Shaping a minibinder against a bacterial O-acetyl-ADP-ribose deacetylase

The starting design was a 71-residue minibinder that laid its first two helices against a patch of loops on a bacterial O-acetyl-ADP-ribose deacetylase. All structures and outcomes here came from computer predictions, and none was measured in an experiment.

Target sequence: MFHIVKGDITQCPVDGIVNAANPSLLGGGGVDGAIHKAAGPGLLEECKKLAGCPTGQARITDGYQLKAKKVIHTVGPIYQDGLHREADLLRSAYQSSLELAREYGLKTLAFPLISGGVYGYPLQECMAIAIENLQAAEKDFQDIYLVLFTEDLKEMALRIQKDGEER

Starting binder sequence: QTPYQRMVEFAVRLHDAFGDDPFYDQAEALAWRLFDKHGGGISRADLHRRLRAFFKEHGMDAEALDRIFRQ

A model of the two together, with the target as the first chain:
């Protein structure tokens, strides 16, 4: 079942949470920083051994001190003008993450809005891509959550989902 | 050692020096965008020049950045 919720992804008691990472995988601000803080220092140590992750790909680590069992680190595109394959790369980030989740037998997942923060993807467009990819995968998992930081983002997501169902 | 591996090692040094900076994500993102745009072949001097301009624009320590490029 696919769910759109407002919440803190670091507190989700799921098999896997998805981290919107930088290509170095070394943590940063936003969701990435919050995940590293909640997981404790072991997460950074494992990420260092991975030696990065290209845009559109994903890597999996343990969850350490998180409630989640695993973290899937994925790298979405930095938005420029939409003419640099940004939509394809963003879809690839979702699909790479979902494929790792299938490979590792994860049944419950929580996703942030990839590229919608400091990477500058227009919010309506990246939200639509998130909903399209996660909803299409819902039958492969017990639960998939799109976890949004603010009520305004949740309301936008619900509107976009409703509009997509009417088309 | 591949150009991609050198870029990851550079990002490690950038993170060690600036990982707590509020503009760190944008700085790393810019570095990777420049790397990808030039097919992995951006010159060290061009990368340094572009990142240094970003650092000055956002009040980051450009002298510390210069030290990373001297290594």
């Amino acid at each position: 079942m696919f769910h759109i919720v407002k919440g803190d992804i670091t507190q989700c008691p799921v098999d896997g949470i998805v981290n919107a990472a930088n290509p170095s995988l070394l943590g940063g601000g936003g969701v990435d920083g919050a995940i590293h803080k909640a997981a404790g220092p072991g997460l950074l140590e494992e990420c260092k051994k991975l030696a990065g992750c290209p845009t559109g790909q994903a890597r999996i680590t343990d969850g350490y001190q998180l409630k989640a069992k695993k973290v899937i680190h994925t790298v979405g595109p930095i938005y420029q003008d939409g003419l640099h394959r940004e939509a394809d790369l963003l879809r690839s980030a979702y699909q790479s993450s979902l494929e790792l989740a299938r490979e590792y037998g994860l049944k419950t997942l929580a996703f942030p809005l990839i590229s919608g923060g400091v990477y500058g993807y227009p919010l309506q467009e990246c939200m639509a891509i998130a909903i399209e990819n996660l909803q299409a995968a819902e039958k492969d998992f017990q639960d998939i959550y799109l976890v949004l930081f603010t009520e305004d983002l949740k309301e936008m997501a619900l509107r976009i989902q409703k509009d997509g169902e009417e088309r | 050692q591949t150009p991609y591996q050198r870029m990851v090692e550079f990002a490690v040094r950038l993170h060690d020096a600036f990982g707590d900076d509020p503009f760190y994500d944008q700085a790393e993102a810019l570095a990777w965008r420049l790397f990808d745009k030039h097919g992995g072949g951006i010159s060290r001097a061009d990368l340094h020049r572009r990142l240094r301009a970003f650092f000055k624009e956002h009040g980051m320590d450009a002298e510390a950045l210069d030290r990373i490029f001297r290594q």

On the binder's first helix, Y4 hydrogen-bonded to the backbone of target C53 and rested on P54, while V8 touched target A51. Binder V12 and H15 both lay against target L26, with H15 also bonding to its backbone.

On the second helix, D25 and E28 made hydrogen bonds along the target loop running from N22 to G29. Binder Q26 met target V118, and binder W32 covered target P23. Binder A29 sat against target I78 and Y119, and binder R33 against target I78 and Q80.

Each candidate carried one replacement in the binder and was compared with the baseline, meaning the best design up to that point.

1. A29Q ranked about level with the baseline and was not kept. The glutamine lay against target I78 and Y119 just as the alanine had, while binder Q26 lost touch with target V118. The site accommodated a longer, flexible side chain, but its amide found no hydrogen-bonding partner.

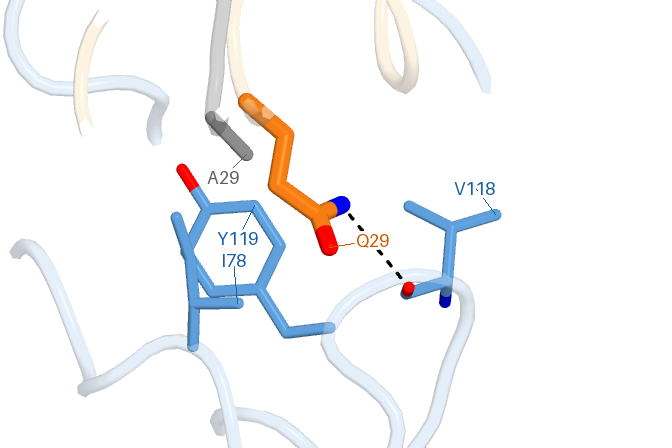
A29Q beside target I78, V118 and Y119, with the old side chain in gray, the new one in orange and target residues in blue. Each close-up shows one of several predicted models, with close polar atoms joined by dashes; the description keeps to bonds found in a majority of the models.

2. R33Q made no real difference to the ranking, so arginine stayed. Where the arginine had leaned on target I78 and Q80, the shorter glutamine only grazed them. Giving up both the positive charge and the closer contact cost nothing evident, which suggested that arginine was contributing little here.

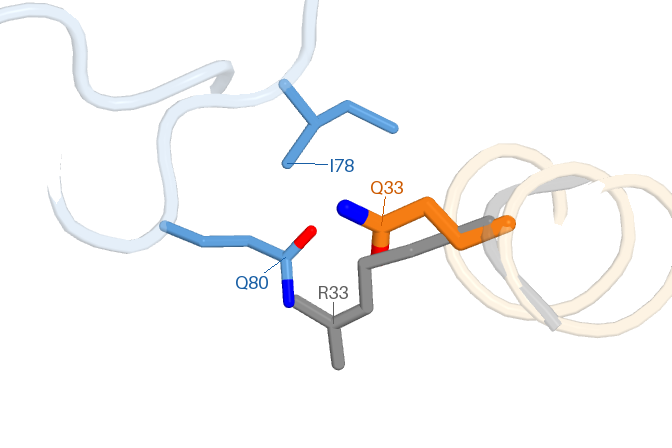
R33Q with target residues I78 and Q80.

3. H15M was predicted to bind worse and was dropped. Histidine had both rested on target L26 and hydrogen-bonded to its backbone. Methionine can cover a leucine but is a poor substitute for that polar link, a plausible reason for the decline. The model could not place this candidate reliably, so its contacts were unknown.

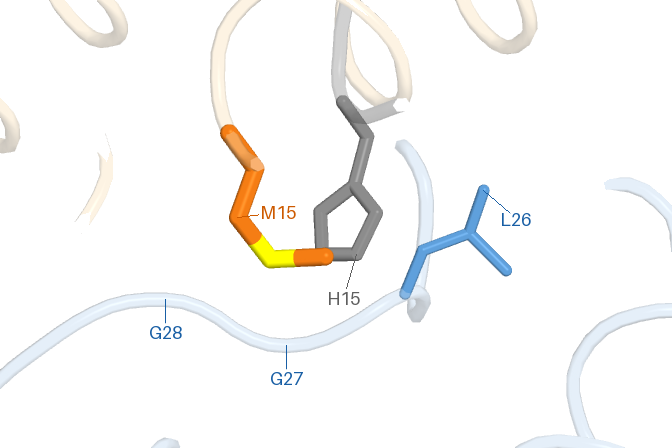
H15M next to target L26, G27 and G28.

4. D36G ranked lower, and the baseline stood. The aspartate, on the second helix, had no consistent contact with the target, and the glycine version had no dependable docked position. Lost contacts therefore could not explain the result. Glycine tends to destabilize helices, so it may have loosened the one carrying much of the interface.

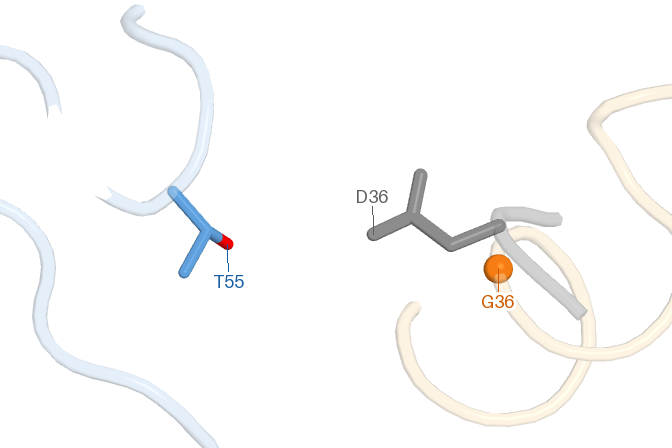
D36G and target residue T55.

5. With E28Y, the design ranked lower and was discarded. Glutamate had lain against target N22 and hydrogen-bonded to both the side chain and backbone of S24. A compact carboxylate suits such closely spaced donors, and a bulky ring with a single hydroxyl probably could not reproduce the arrangement. The new complex was too uncertain to confirm this.

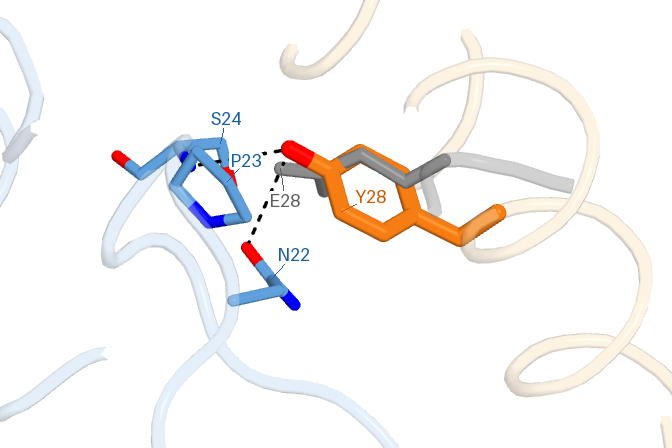
E28Y alongside target N22, P23 and S24.

6. Y4E was predicted to bind worse, so it was not adopted. Near the start of the first helix, tyrosine had reached the backbone of target C53 with a hydrogen bond while lying on P54. Glutamate offered a charge in place of the flat ring that suits a proline surface. No trustworthy binding arrangement emerged for it.

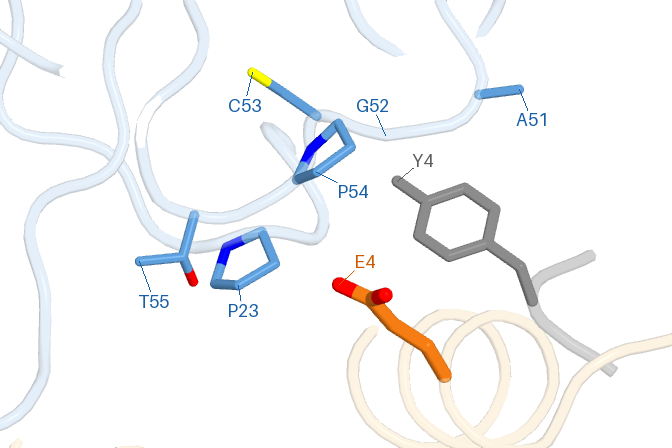
Y4E with target P23, A51, G52, C53, P54 and T55.

7. Y4T also ranked below the baseline and was set aside, again without a reliable placement. Threonine retained a hydroxyl, but on a side chain probably too short to reach target C53 or cover P54. Together with the glutamate result, this suggested that polarity alone was not enough and that tyrosine's reach and ring mattered.

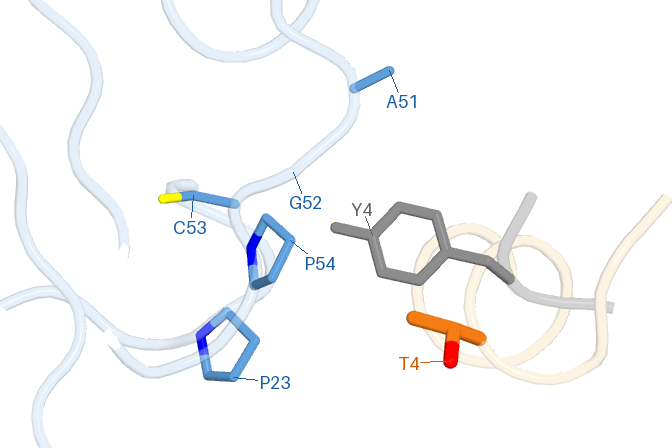
Y4T with target P23, A51, G52, C53 and P54.

8. L30I left the ranking essentially unchanged and was not carried forward. Neither leucine nor isoleucine at this second-helix position made lasting contact with the target. Exchanging one hydrophobic side chain for another of the same size evidently left the binding face much as it was.

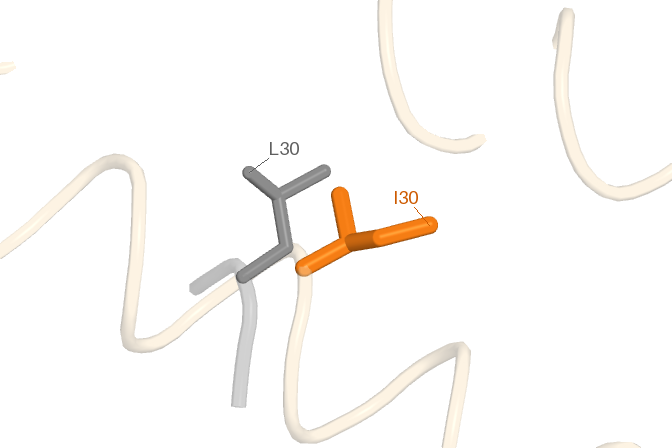
L30I, with no target residue near enough to be drawn.

9. D25Q came out roughly even with the baseline, which kept its aspartate. That residue had hydrogen-bonded to target N22 and the G29 backbone while touching G28 and V118. Glutamine gave up N22 and G28, but preserved the backbone bond and lay against G29 and V118. The negative charge thus seemed dispensable, at least with a polar side chain still reaching this glycine-rich loop.

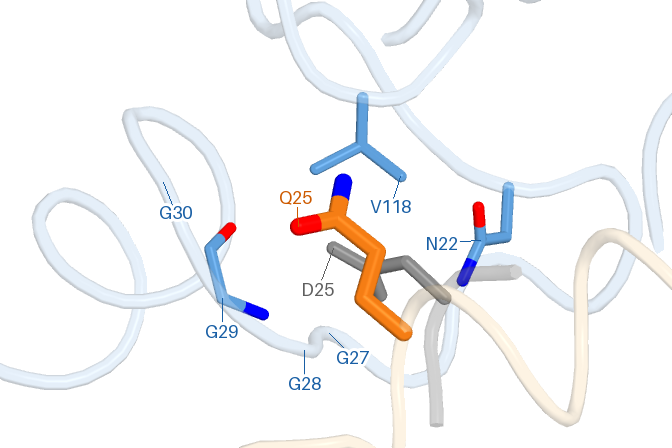
D25Q among target N22, G27, G28, G29, G30 and V118.

10. A29L ranked neither higher nor lower to any clear degree, and alanine remained. Leucine added target V118 to the existing contacts with I78 and Y119, a reasonable match for these largely nonpolar neighbors. However, binder D25 lost its hydrogen bond to target N22, and binder Q26 came away from V118. The gain and the losses may have canceled.

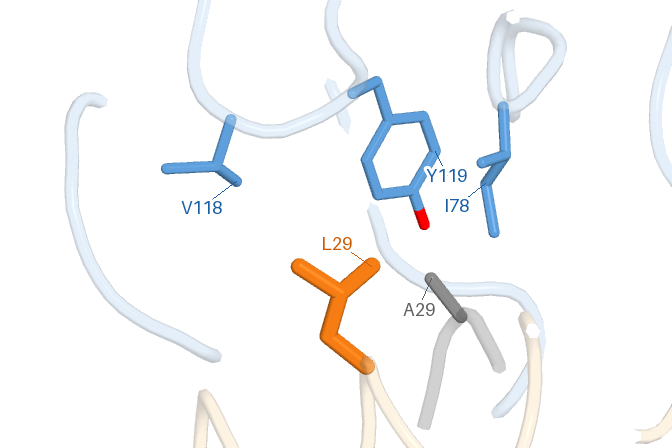
A29L near target I78, V118 and Y119.

11. V8Y was predicted to bind far better and became the new baseline. From its place on the first helix, valine had reached only target A51, whereas tyrosine spread across S24, A51 and G52. Such small residues leave a shallow surface with exposed backbone, well suited to a flat ring. The likely benefit was that one side chain now bridged two target loops.

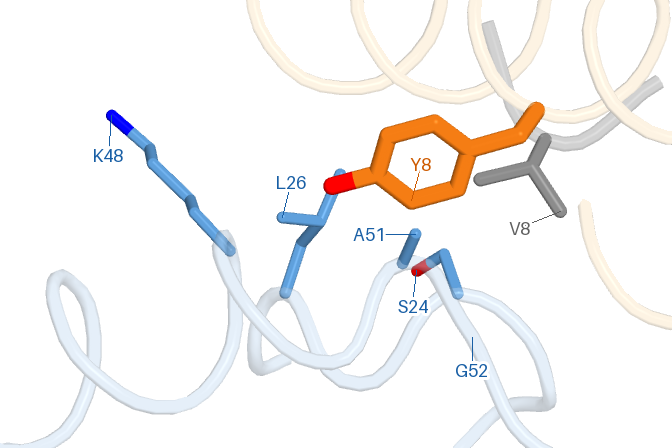
V8Y with target S24, L26, K48, A51 and G52.

12. Y8L ranked far lower than this new baseline, so the tyrosine was retained. Leucine merely brushed target P23, S24, A51 and G52, where the ring had sat firmly on the last three. With both valine and leucine doing much worse than tyrosine, the patch appeared to need length and a broad face beyond simple hydrophobicity.

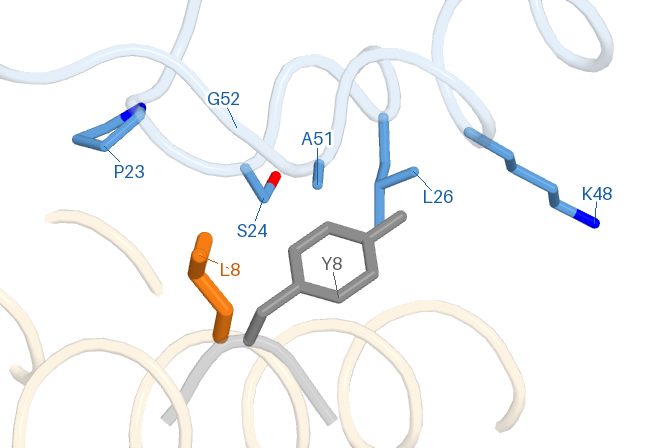
Y8L with target P23, S24, L26, K48, A51 and G52.

13. A29F ranked lower and went no further. Phenylalanine met the same target residues as alanine, I78 and Y119, so its extra bulk brought no new partner. A rigid ring may have been harder to accommodate than the flexible glutamine or leucine, although the contacts themselves showed no cause for the drop.

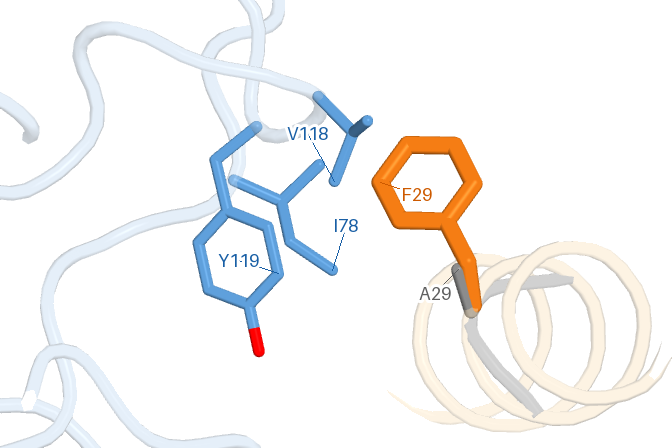
A29F near target I78, V118 and Y119, with the old binder laid onto the new pose.

14. For D36E, predicted binding stayed about the same, and the replacement was not kept. The longer glutamate just skimmed target T55, while aspartate had made no regular contact. Glutamate preserves the charge and sits comfortably in helices, so the result fitted the idea that glycine's earlier cost here came from the binder's own structure.

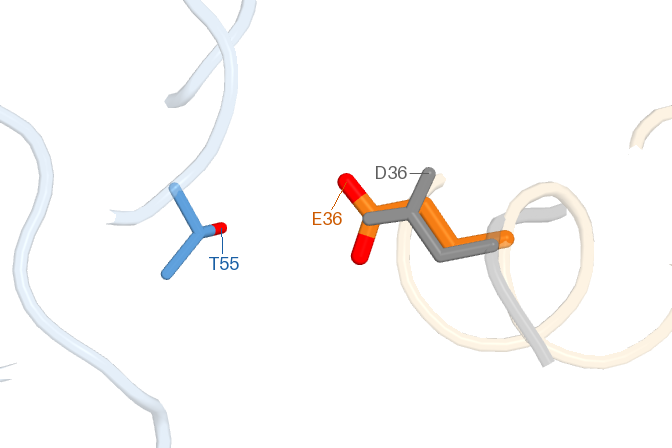
D36E and target residue T55.

15. R33Y ranked higher and joined V8Y in the baseline. In the preceding baseline, arginine had touched and hydrogen-bonded to target Q80. Tyrosine gave up that bond but lay against both I78 and Q80. An aromatic face can cover an isoleucine and the stem of a glutamine together, and that coverage was probably worth more than an exposed polar link from a flexible arginine.

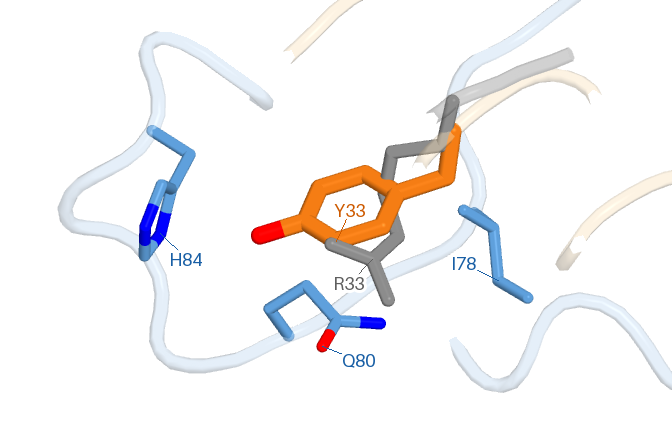
R33Y beside target I78, Q80 and H84.

16. A29N was predicted to bind far worse and was rejected. Asparagine kept alanine's contacts with target I78 and Y119 and even added a hydrogen bond to Y119, but binder Y33 lost its hold on I78. That disturbance may have contributed, as may asparagine's poor fit in helices. The additional hydrogen bond was no guarantee of a better ranking.

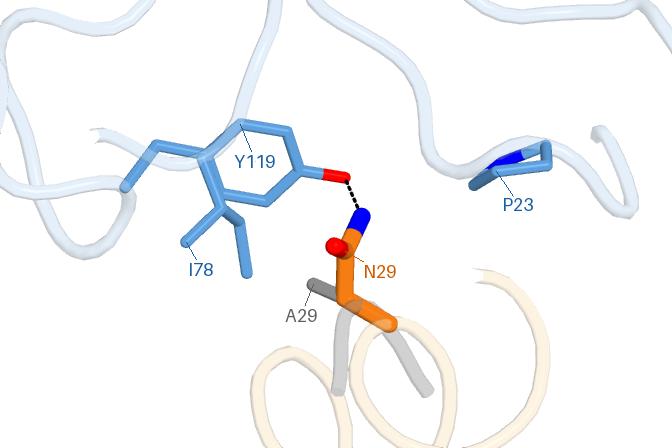
A29N with target P23, I78 and Y119.

17. A11M ranked below the baseline, which kept alanine. This first-helix position made only glancing contact with target S24 and L26, and the much longer methionine did no more. The added bulk gained no useful surface, though the contacts did not reveal why it was detrimental.

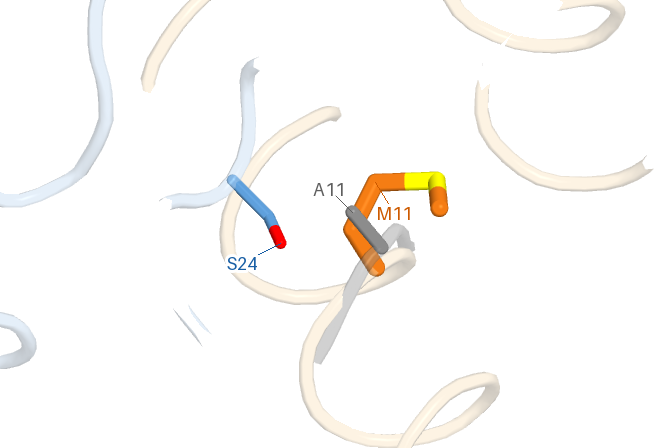
A11M next to target S24.

18. A29V ranked far lower and was not taken up. Valine still touched target I78 and Y119, but contacts shifted elsewhere. Binder Y8 gained a hydrogen bond to the backbone of target K48, while binder H15 lost one to the G27 backbone and binder E28 no longer lay against target S24. Valine branches close to the main chain, which may have strained the helix or nudged the whole binder out of position.

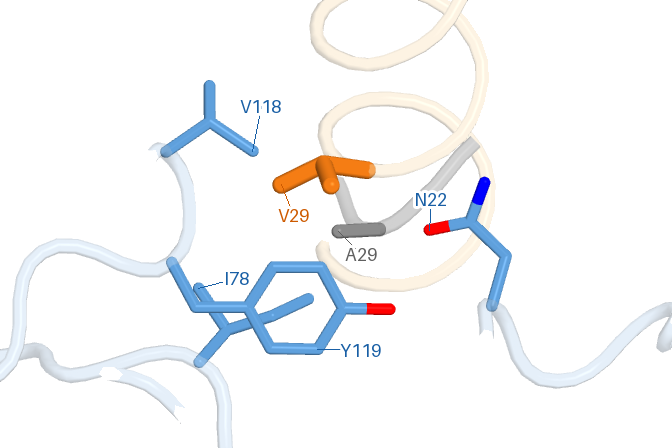
A29V with target N22, I78, V118 and Y119.

The best design overall was V8Y/R33Y, from candidate 15. It ranked far higher than the starting design, and its interface was modelled with confidence.

Final binder sequence: QTPYQRMYEFAVRLHDAFGDDPFYDQAEALAWYLFDKHGGGISRADLHRRLRAFFKEHGMDAEALDRIFRQ

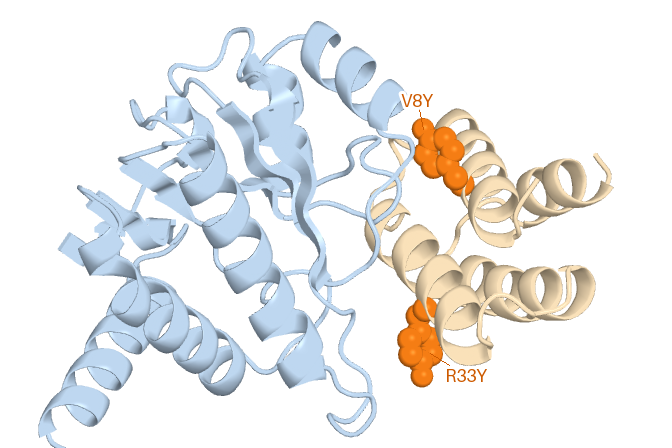
The whole final complex, with the target in pale blue, the binder in pale orange and the side chains that differ from the start as orange spheres.

For this target, the predictions favored aromatic side chains laid over its loops. The largest gain came from tyrosine at binder position 8, spanning target S24, A51 and G52, where valine and leucine fell well short. Tyrosine at 33 added a further gain over target I78 and Q80. The original tyrosine at 4, bonded to the target C53 backbone, was preferred to glutamate or threonine.

They also favored keeping the polar anchors: binder H15 at the backbone of target L26 and G27, and binder E28 at target N22 and S24. Position 25 accepted either aspartate or glutamine against the target G29 backbone. Binder V12, Q26 and W32 completed the interface on target L26, V118 and P23, respectively, but were never varied.

Alanine was the safest choice at binder positions 11 and 29. Glutamine and leucine were tolerated at 29 in the starting design, while phenylalanine and especially asparagine and valine ranked lower in later baselines, so size alone did not explain that site. The predictions argued for avoiding those three at 29, along with methionine at 11 or 15, tyrosine at 28 and glycine at 36.